Researcher: A phenylalanine on the target's last helix sits amid a cluster of binder side chains. The target is DNA-directed RNA polymerase subunit Rpo11: MKLTVVEETKTKMVFSIEGETHTFCNLLKEEIRNVKGVEISVYKIDHPLVGVPKFQVETKGVEPRKAVKEALKSIQKMSKDFAKQAAKL

The starting minibinder, to which all changes apply, is: SQELIFQELLKDFMDFLKENLPSDASLSSSEALKVIEEFVKTKKAQKKIKKLTKKAYKKFKKYALAFLQFNYSPEFKKLIDSLLNI

This is the structural model for those sequences.
């Protein structure tokens, strides 16, 4: 699995994640969209067998890289919360 | 209550994983989704899923996927750690 940043400005970030499928990409796309200040969060995979997922994130009032990091922390928290709730029983 | 049903479903899922996955299993993202799909097809899971709201069921699936990826995909964990440090 490999992350490559293609373009990054104060309001736009384009990056690819080699080795991931629609399953993770949909989760990441939605969590990025949930970050305050994110105006656009989309991805595409140009070829279903060999294509690399490519994300485009556009923001206002927050840097795109920070928004992506917040989304990743949120996904990590989901995993920790799941395990913690299951242990309570 | 919705919270209690959700927690019981989580417990059933954890028991399902213990019975059906080796402790050292390694799952791709698509394999993780298949594990969730097999669990939700069980009678035990269906009894509880019928009592959940659509929102709670979607939350369960989202959280279960995140859990499997972080705990059963070493490559996914490495990717996330790398991304958090960019």
């Amino acid at each position: 699995m490999k992350l490559t940043v293609v373009e990054e400005t104060k309001t736009k970030m384009v990056f690819s994640i080699e080795g991931e499928t629609h399953t993770f990409c949909n989760l990441l796309k939605e969590e990025i969209r949930n970050v305050k200040g994110v105006e656009i969060s989309v991805y595409k995979i140009d070829h279903p067998l060999v294509g690399v997922p490519k994300f485009q994130v556009e923001t206002k009032g927050v840097e795109p890289r920070k928004a992506v990091k917040e989304a990743l922390k949120s996904i990590q928290k989901m995993s920790k919360d799941f395990a913690k709730q299951a242990a309570k029983l | 209550s919705q919270e209690l049903i959700f927690q019981e479903l989580l417990k059933d899922f954890m028991d399902f994983l213990k019975e059906n996955l080796p402790s050292d299993a390694s799952l791709s993202s698509s394999e993780a989704l298949k594990v969730i799909e097999e669990f939700v097809k069980t009678k035990k899971a269906q009894k509880k899923i019928k009592k959940l709201t659509k929102k709670a069921y979607k939350k369960f699936k989202k959280y279960a996927l995140a859990f499997l990826q972080f705990n059963y995909s070493p490559e996914f964990k490495k990717l996330i750690d790398s991304l958090l440090n960019i």

Modeller: That residue is target Phe82. Every structure and outcome here is computed, with no experiment behind it.

Researcher: What does F70M do? Phe70 rests against target Ile75, Gln76 and Ser79.

Modeller: The prediction is level, so the start remains the running best. Methionine keeps Gln76 and Ser79 but loses Ile75, suggesting the ring is dispensable.

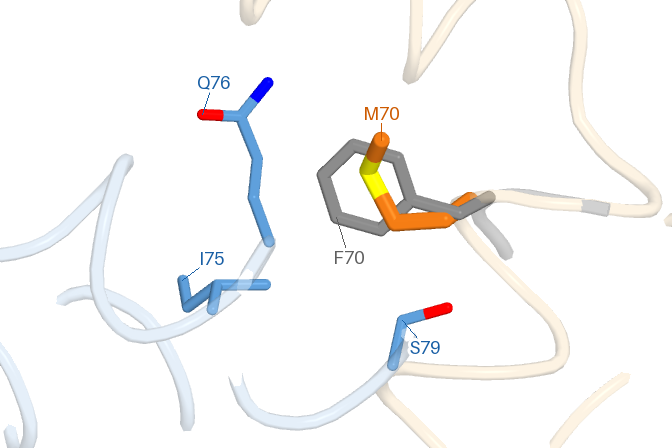
F70M beside target Ile75, Gln76 and Ser79, with the old side chain gray, the new orange and target residues blue. In every panel, a dashed line is a polar contact in that particular model; the description keeps to bonds found in a majority of the models.

Researcher: And S30D? Ser30 has no lasting target contact.

Modeller: It comes out far ahead in the prediction and is kept. Aspartate hydrogen-bonds to target Thr21 and Thr23, probably anchoring the binder's second helix.

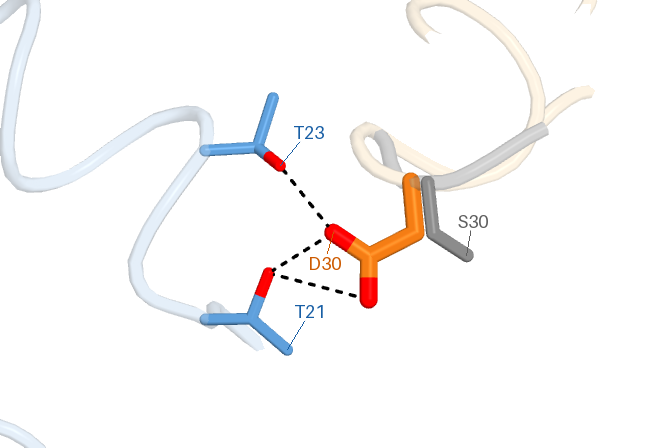
S30D beside target Thr21 and Thr23.

Researcher: F76I/I86N? Phe76 touches target Phe24; Ile86 touches target Arg65 and makes a backbone hydrogen bond to Lys69.

Modeller: The pair falls behind. Ile76 keeps Phe24 and adds target Glu20, while Asn86 keeps the bond but loses Arg65. Either change could be responsible.

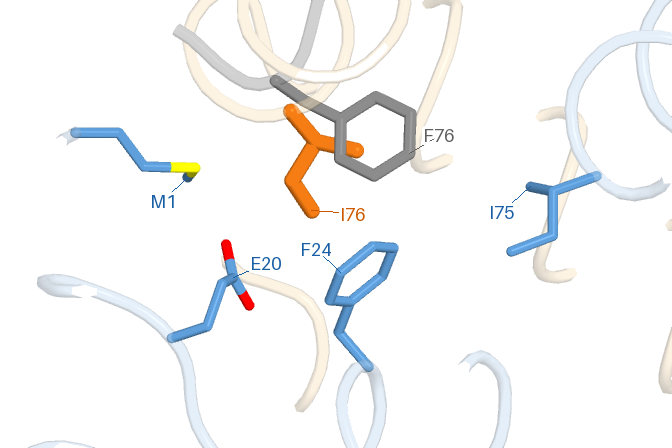
F76I beside target Met1, Glu20 and Phe24.

Researcher: Q69L/L79F? Gln69 grazes target Phe24 and Leu27; Leu79 lies against target Met1, Leu3 and Ile17.

Modeller: This comes out ahead and becomes the running best. Leu69 only brushes Phe24, while Phe79 adds target Lys2. The ring may cover those strands better, though neither change is isolated.

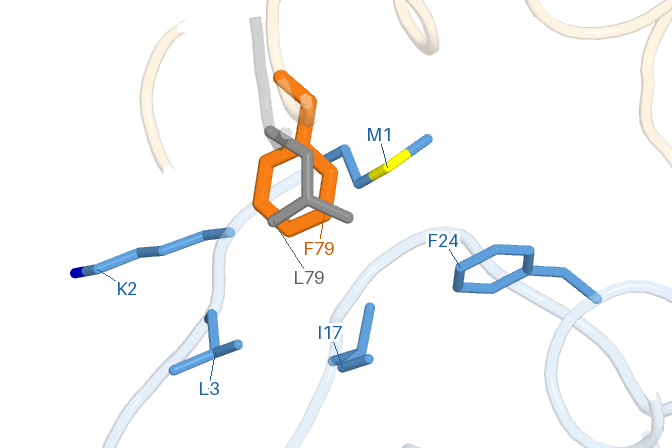
L79F beside target Met1, Lys2, Leu3 and Ile17.

Researcher: What about F76I alone? Phe76 now touches target Met1 and Phe24.

Modeller: The prediction puts it ahead, and it carries forward. Isoleucine adds target Glu20, and binder Ser29 gains hydrogen bonds to Glu20 and the Phe24 backbone, perhaps having more room to settle. The earlier setback may therefore reflect I86N or the different background.

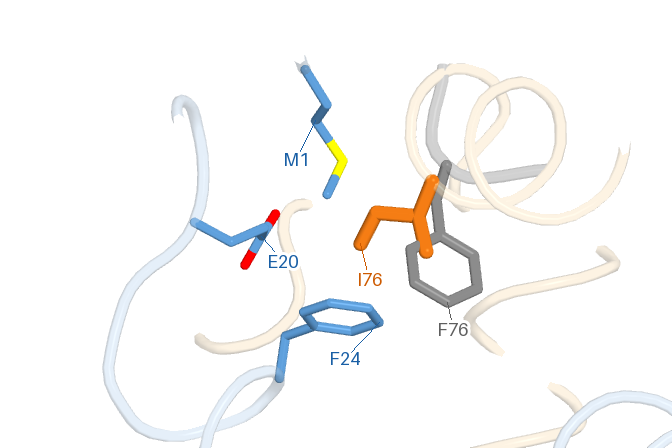
F76I beside target Met1, Glu20 and Phe24.

Researcher: S29D/D30T? Ser29 has those bonds, and Asp30 bonds to target Thr21 and Thr23.

Modeller: That lands far behind. Asp29 bonds to the target backbone from His22 to Phe24 but loses Glu20, and Thr30 has no stable partner. Lost bonds and repulsion from Glu20 may both contribute.

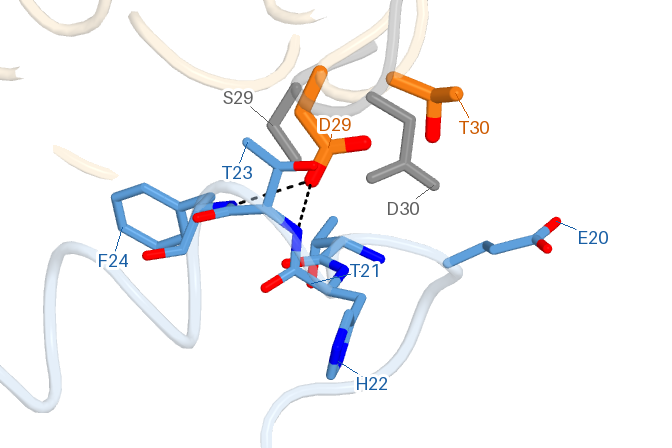
S29D/D30T beside target Glu20 through Phe24.

Researcher: L84V? Leu84 meets target Lys69, Leu72 and Lys73.

Modeller: It ties, so leucine stays. Valine loses Lys69 but retains the others, which apparently suffices.

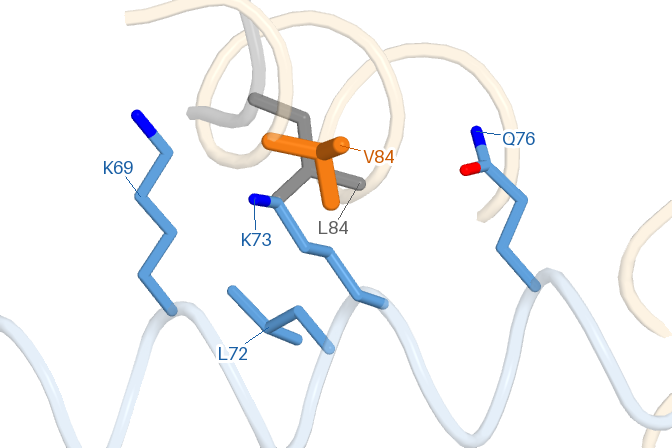
L84V beside target Lys69, Leu72 and Lys73.

Researcher: Q7R/K62Y? Gln7 touches target Leu89; Lys62 lies along target Leu27 and Met78 and forms a salt bridge with Glu31.

Modeller: Together they come out behind. Arg7 brings positive charge near target Lys88, and Tyr62 keeps only Met78. Both plausibly worsen the electrostatics.

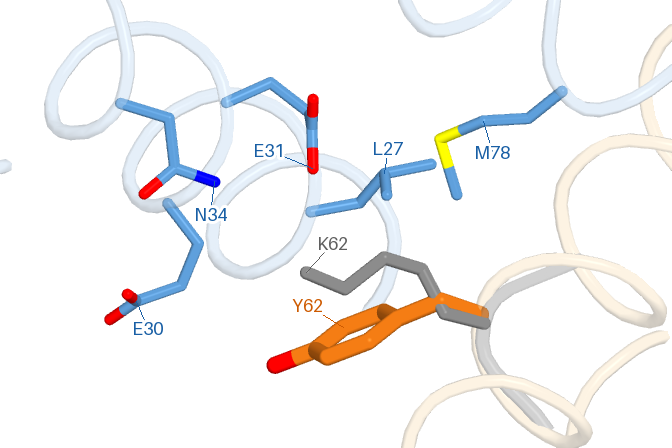
K62Y beside target Leu27, Glu31 and Met78.

Researcher: L10M/L69W? Leu10 contacts target Phe82, Gln85 and Ala86; Leu69 contacts target Phe24.

Modeller: This trial trails the running best. Met10 keeps the same partners and Trp69 adds target Leu27 and Ile75, but binder Tyr63 and Leu65 lose contacts, possibly through crowding.

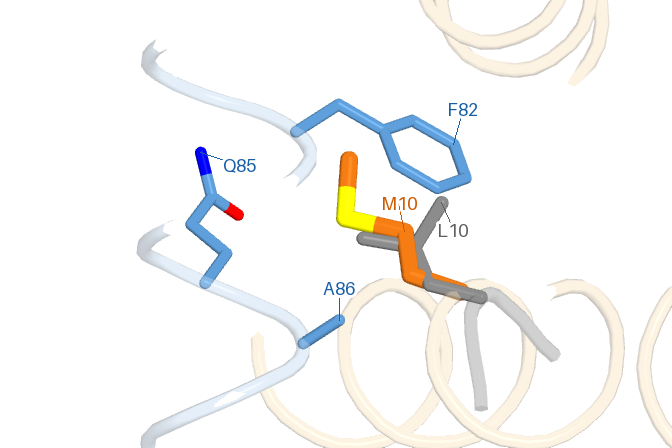
L10M beside target Phe82, Gln85 and Ala86.

Researcher: A66Y? Ala66, in the fourth helix, faces target Ile75, Met78 and Ser79.

Modeller: It comes out far behind in the prediction. Tyrosine reaches target Leu27 and hydrogen-bonds to Glu31, yet the binder's first helix shifts its contacts around target Phe82 and Leu89. The ring probably wedges closely packed helices apart.

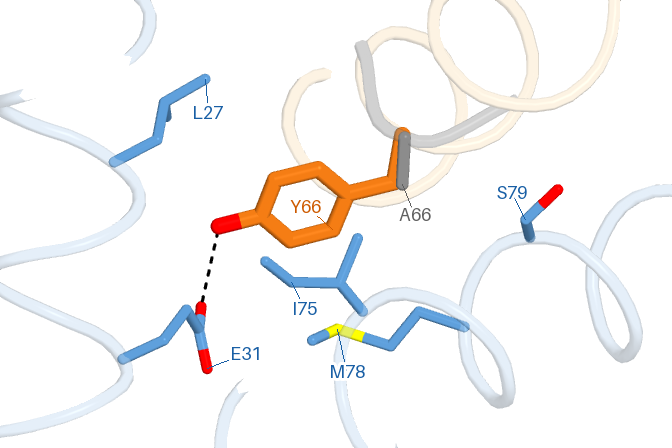
A66Y beside target Leu27, Glu31, Ile75 and Met78.

Researcher: S29H/Y63M? Ser29 bonds to target Glu20 and Phe24; Tyr63 covers target Met78, Asp81 and Phe82.

Modeller: The prediction places this far behind. His29 still bonds to Glu20 but loses the backbone bonds, Met63 loses Met78, and binder Asp30 releases target Thr21. Histidine may be too large here, although Y63M could share the blame.

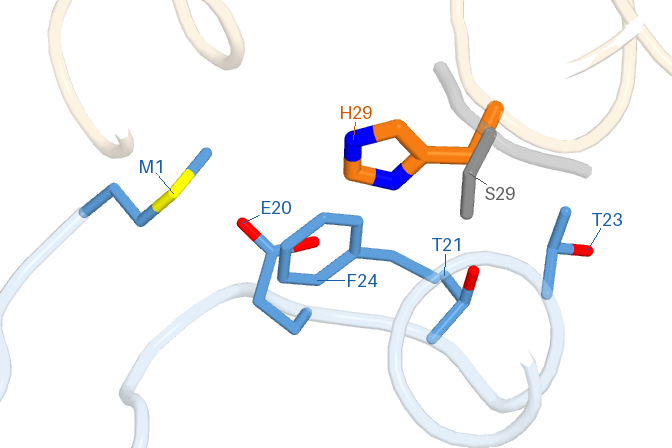
S29H beside target Glu20, Thr21, Thr23 and Phe24.

Researcher: A66S/L84Q? Ala66 sits against target Ile75, Met78 and Ser79, and Leu84 against target Lys69, Leu72 and Lys73.

Modeller: The design drops behind. Ser66 keeps its neighbours, while Gln84 trades Lys69 and Leu72 for a hydrogen bond to target Gln76. Polar groups likely suit these greasy contacts poorly.

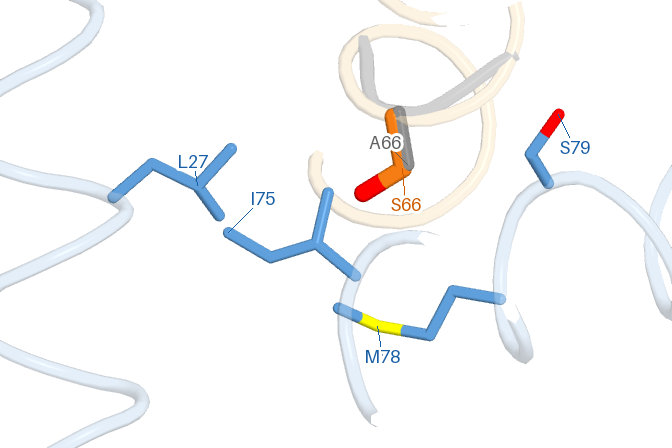
A66S beside target Ile75, Met78 and Ser79.

Researcher: L83I? Leu83 leans on target Leu72.

Modeller: It comes out level and is not kept. Isoleucine holds Leu72 and adds target Lys69; either hydrophobic shape seems acceptable.

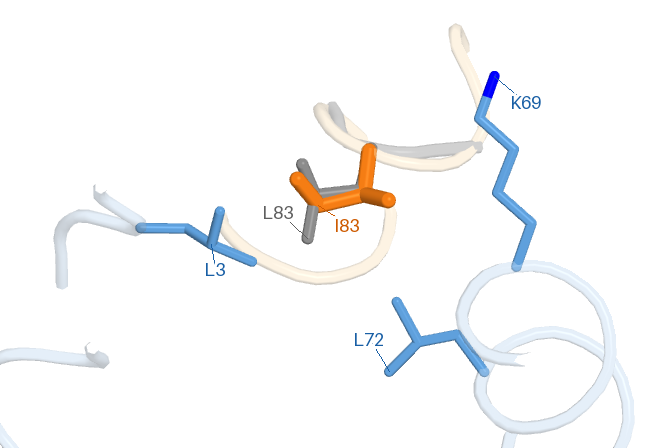
L83I beside target Leu3, Lys69 and Leu72.

Researcher: F67W? Phe67 touches target Phe82 and Ala83.

Modeller: The prediction is about even, so phenylalanine stays. Tryptophan swaps Ala83 for target Ser79 while keeping an aromatic ring on Phe82, which may be what matters.

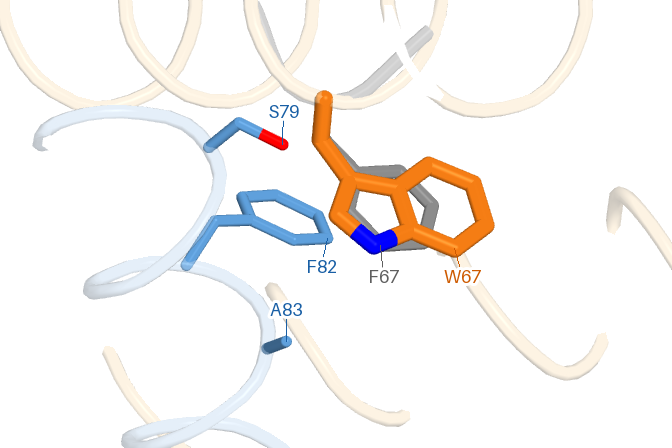
F67W beside target Ser79, Phe82 and Ala83.

Researcher: L65Y/F79L? Leu65 meets target Thr23 and Leu27; Phe79 spans target Met1, Lys2, Leu3, Ile17 and Phe24.

Modeller: These fall far behind. Leu79 loses Lys2, and Tyr65 bonds to the Phe24 backbone while binder Ser29 loses its bond there. Tyrosine may displace the serine, but the changes are not separated.

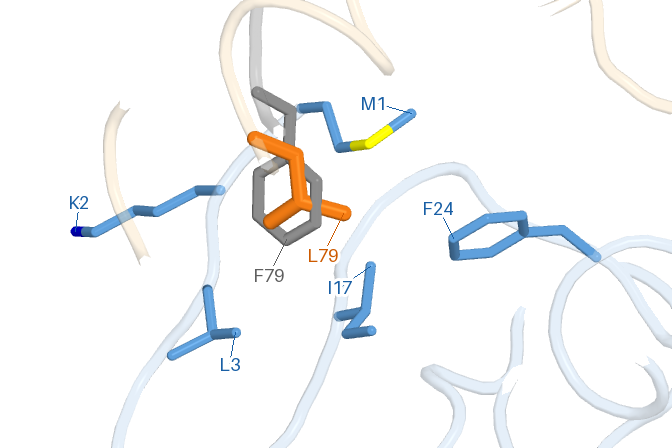
F79L beside target Met1, Lys2, Leu3, Ile17 and Phe24.

Researcher: L10Y/F67N? Both old side chains lie against target Phe82.

Modeller: The pair comes out behind. Tyr10 keeps leucine's partners; Asn67 bonds to the backbone of target Ser79 but loses Ala83. Thinner hydrophobic cover around Phe82 is one possible cause.

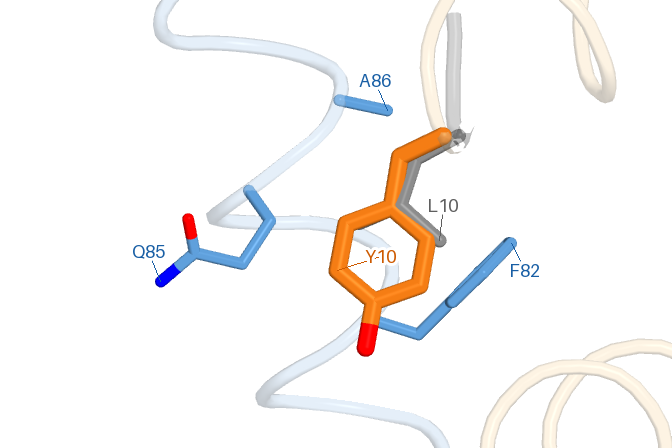
L10Y beside target Phe82, Gln85 and Ala86.

Researcher: F79E/L83E? Phe79 covers the patch around target Leu3 and Ile17, and Leu83 touches target Leu72.

Modeller: In the prediction it ends up behind. Glu79 retains only target Met1, while Glu83 lies on Leu3 and Leu72. Placing charges on nonpolar surface is probably costly.

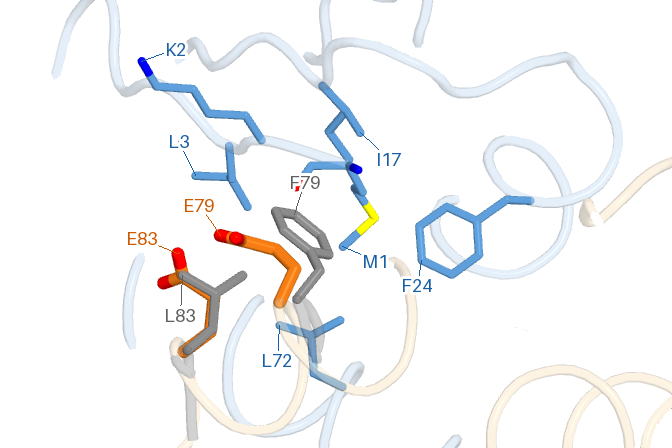
F79E/L83E beside target Met1, Leu3, Ile17 and Leu72.

Researcher: L10A/F70M? Leu10 touches target Phe82, Gln85 and Ala86; Phe70 touches target Ile75, Gln76 and Ser79.

Modeller: This comes out ahead and is kept. Ala10 loses Gln85 and Met70 loses Ile75, but binder Phe6, Gln7 and Met14 gain target Gln85, Lys88 and Ala86, respectively. Alanine may let the first helix settle closer. F70M alone is level, though in an earlier background.

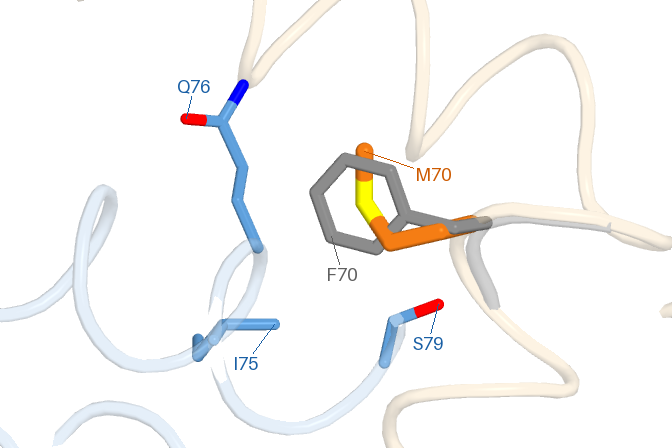
F70M beside target Ile75, Gln76 and Ser79.

Researcher: Which design is best overall?

Modeller: The one carrying L10A/S30D/Q69L/F70M/F76I/L79F, far ahead of the start and with a confidently predicted interface: SQELIFQELAKDFMDFLKENLPSDASLSSDEALKVIEEFVKTKKAQKKIKKLTKKAYKKFKKYALAFLLMNYSPEIKKFIDSLLNI

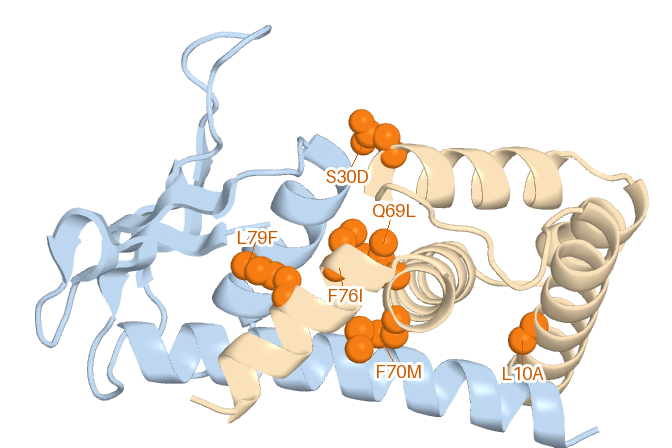
The final complex, with the target pale blue, the binder pale orange and side chains differing from the start as orange spheres.

Researcher: What does this target want from a binder?

Modeller: The predictions favor a polar anchor, with binder Ser29 and Asp30 hydrogen-bonding to the target stretch from Glu20 to Phe24. Elsewhere they favor well-fitted hydrophobic side chains: binder Ile76 and Phe79 over target Met1, Phe24 and the nearby strands, aliphatic residues at binder positions 83 and 84 against target Leu72, and aromatics at binder positions 63 and 67 around target Phe82. Alanine suits binder position 66 and probably 10, while binder Lys62 complements target Glu30 and Glu31.

They disfavor bulk at binder position 66. With less certainty, since the evidence comes from paired changes, they also disfavor larger residues at binder positions 29, 65 and 69, polar or charged groups on the hydrophobic patches, and positive charge near target Lys88.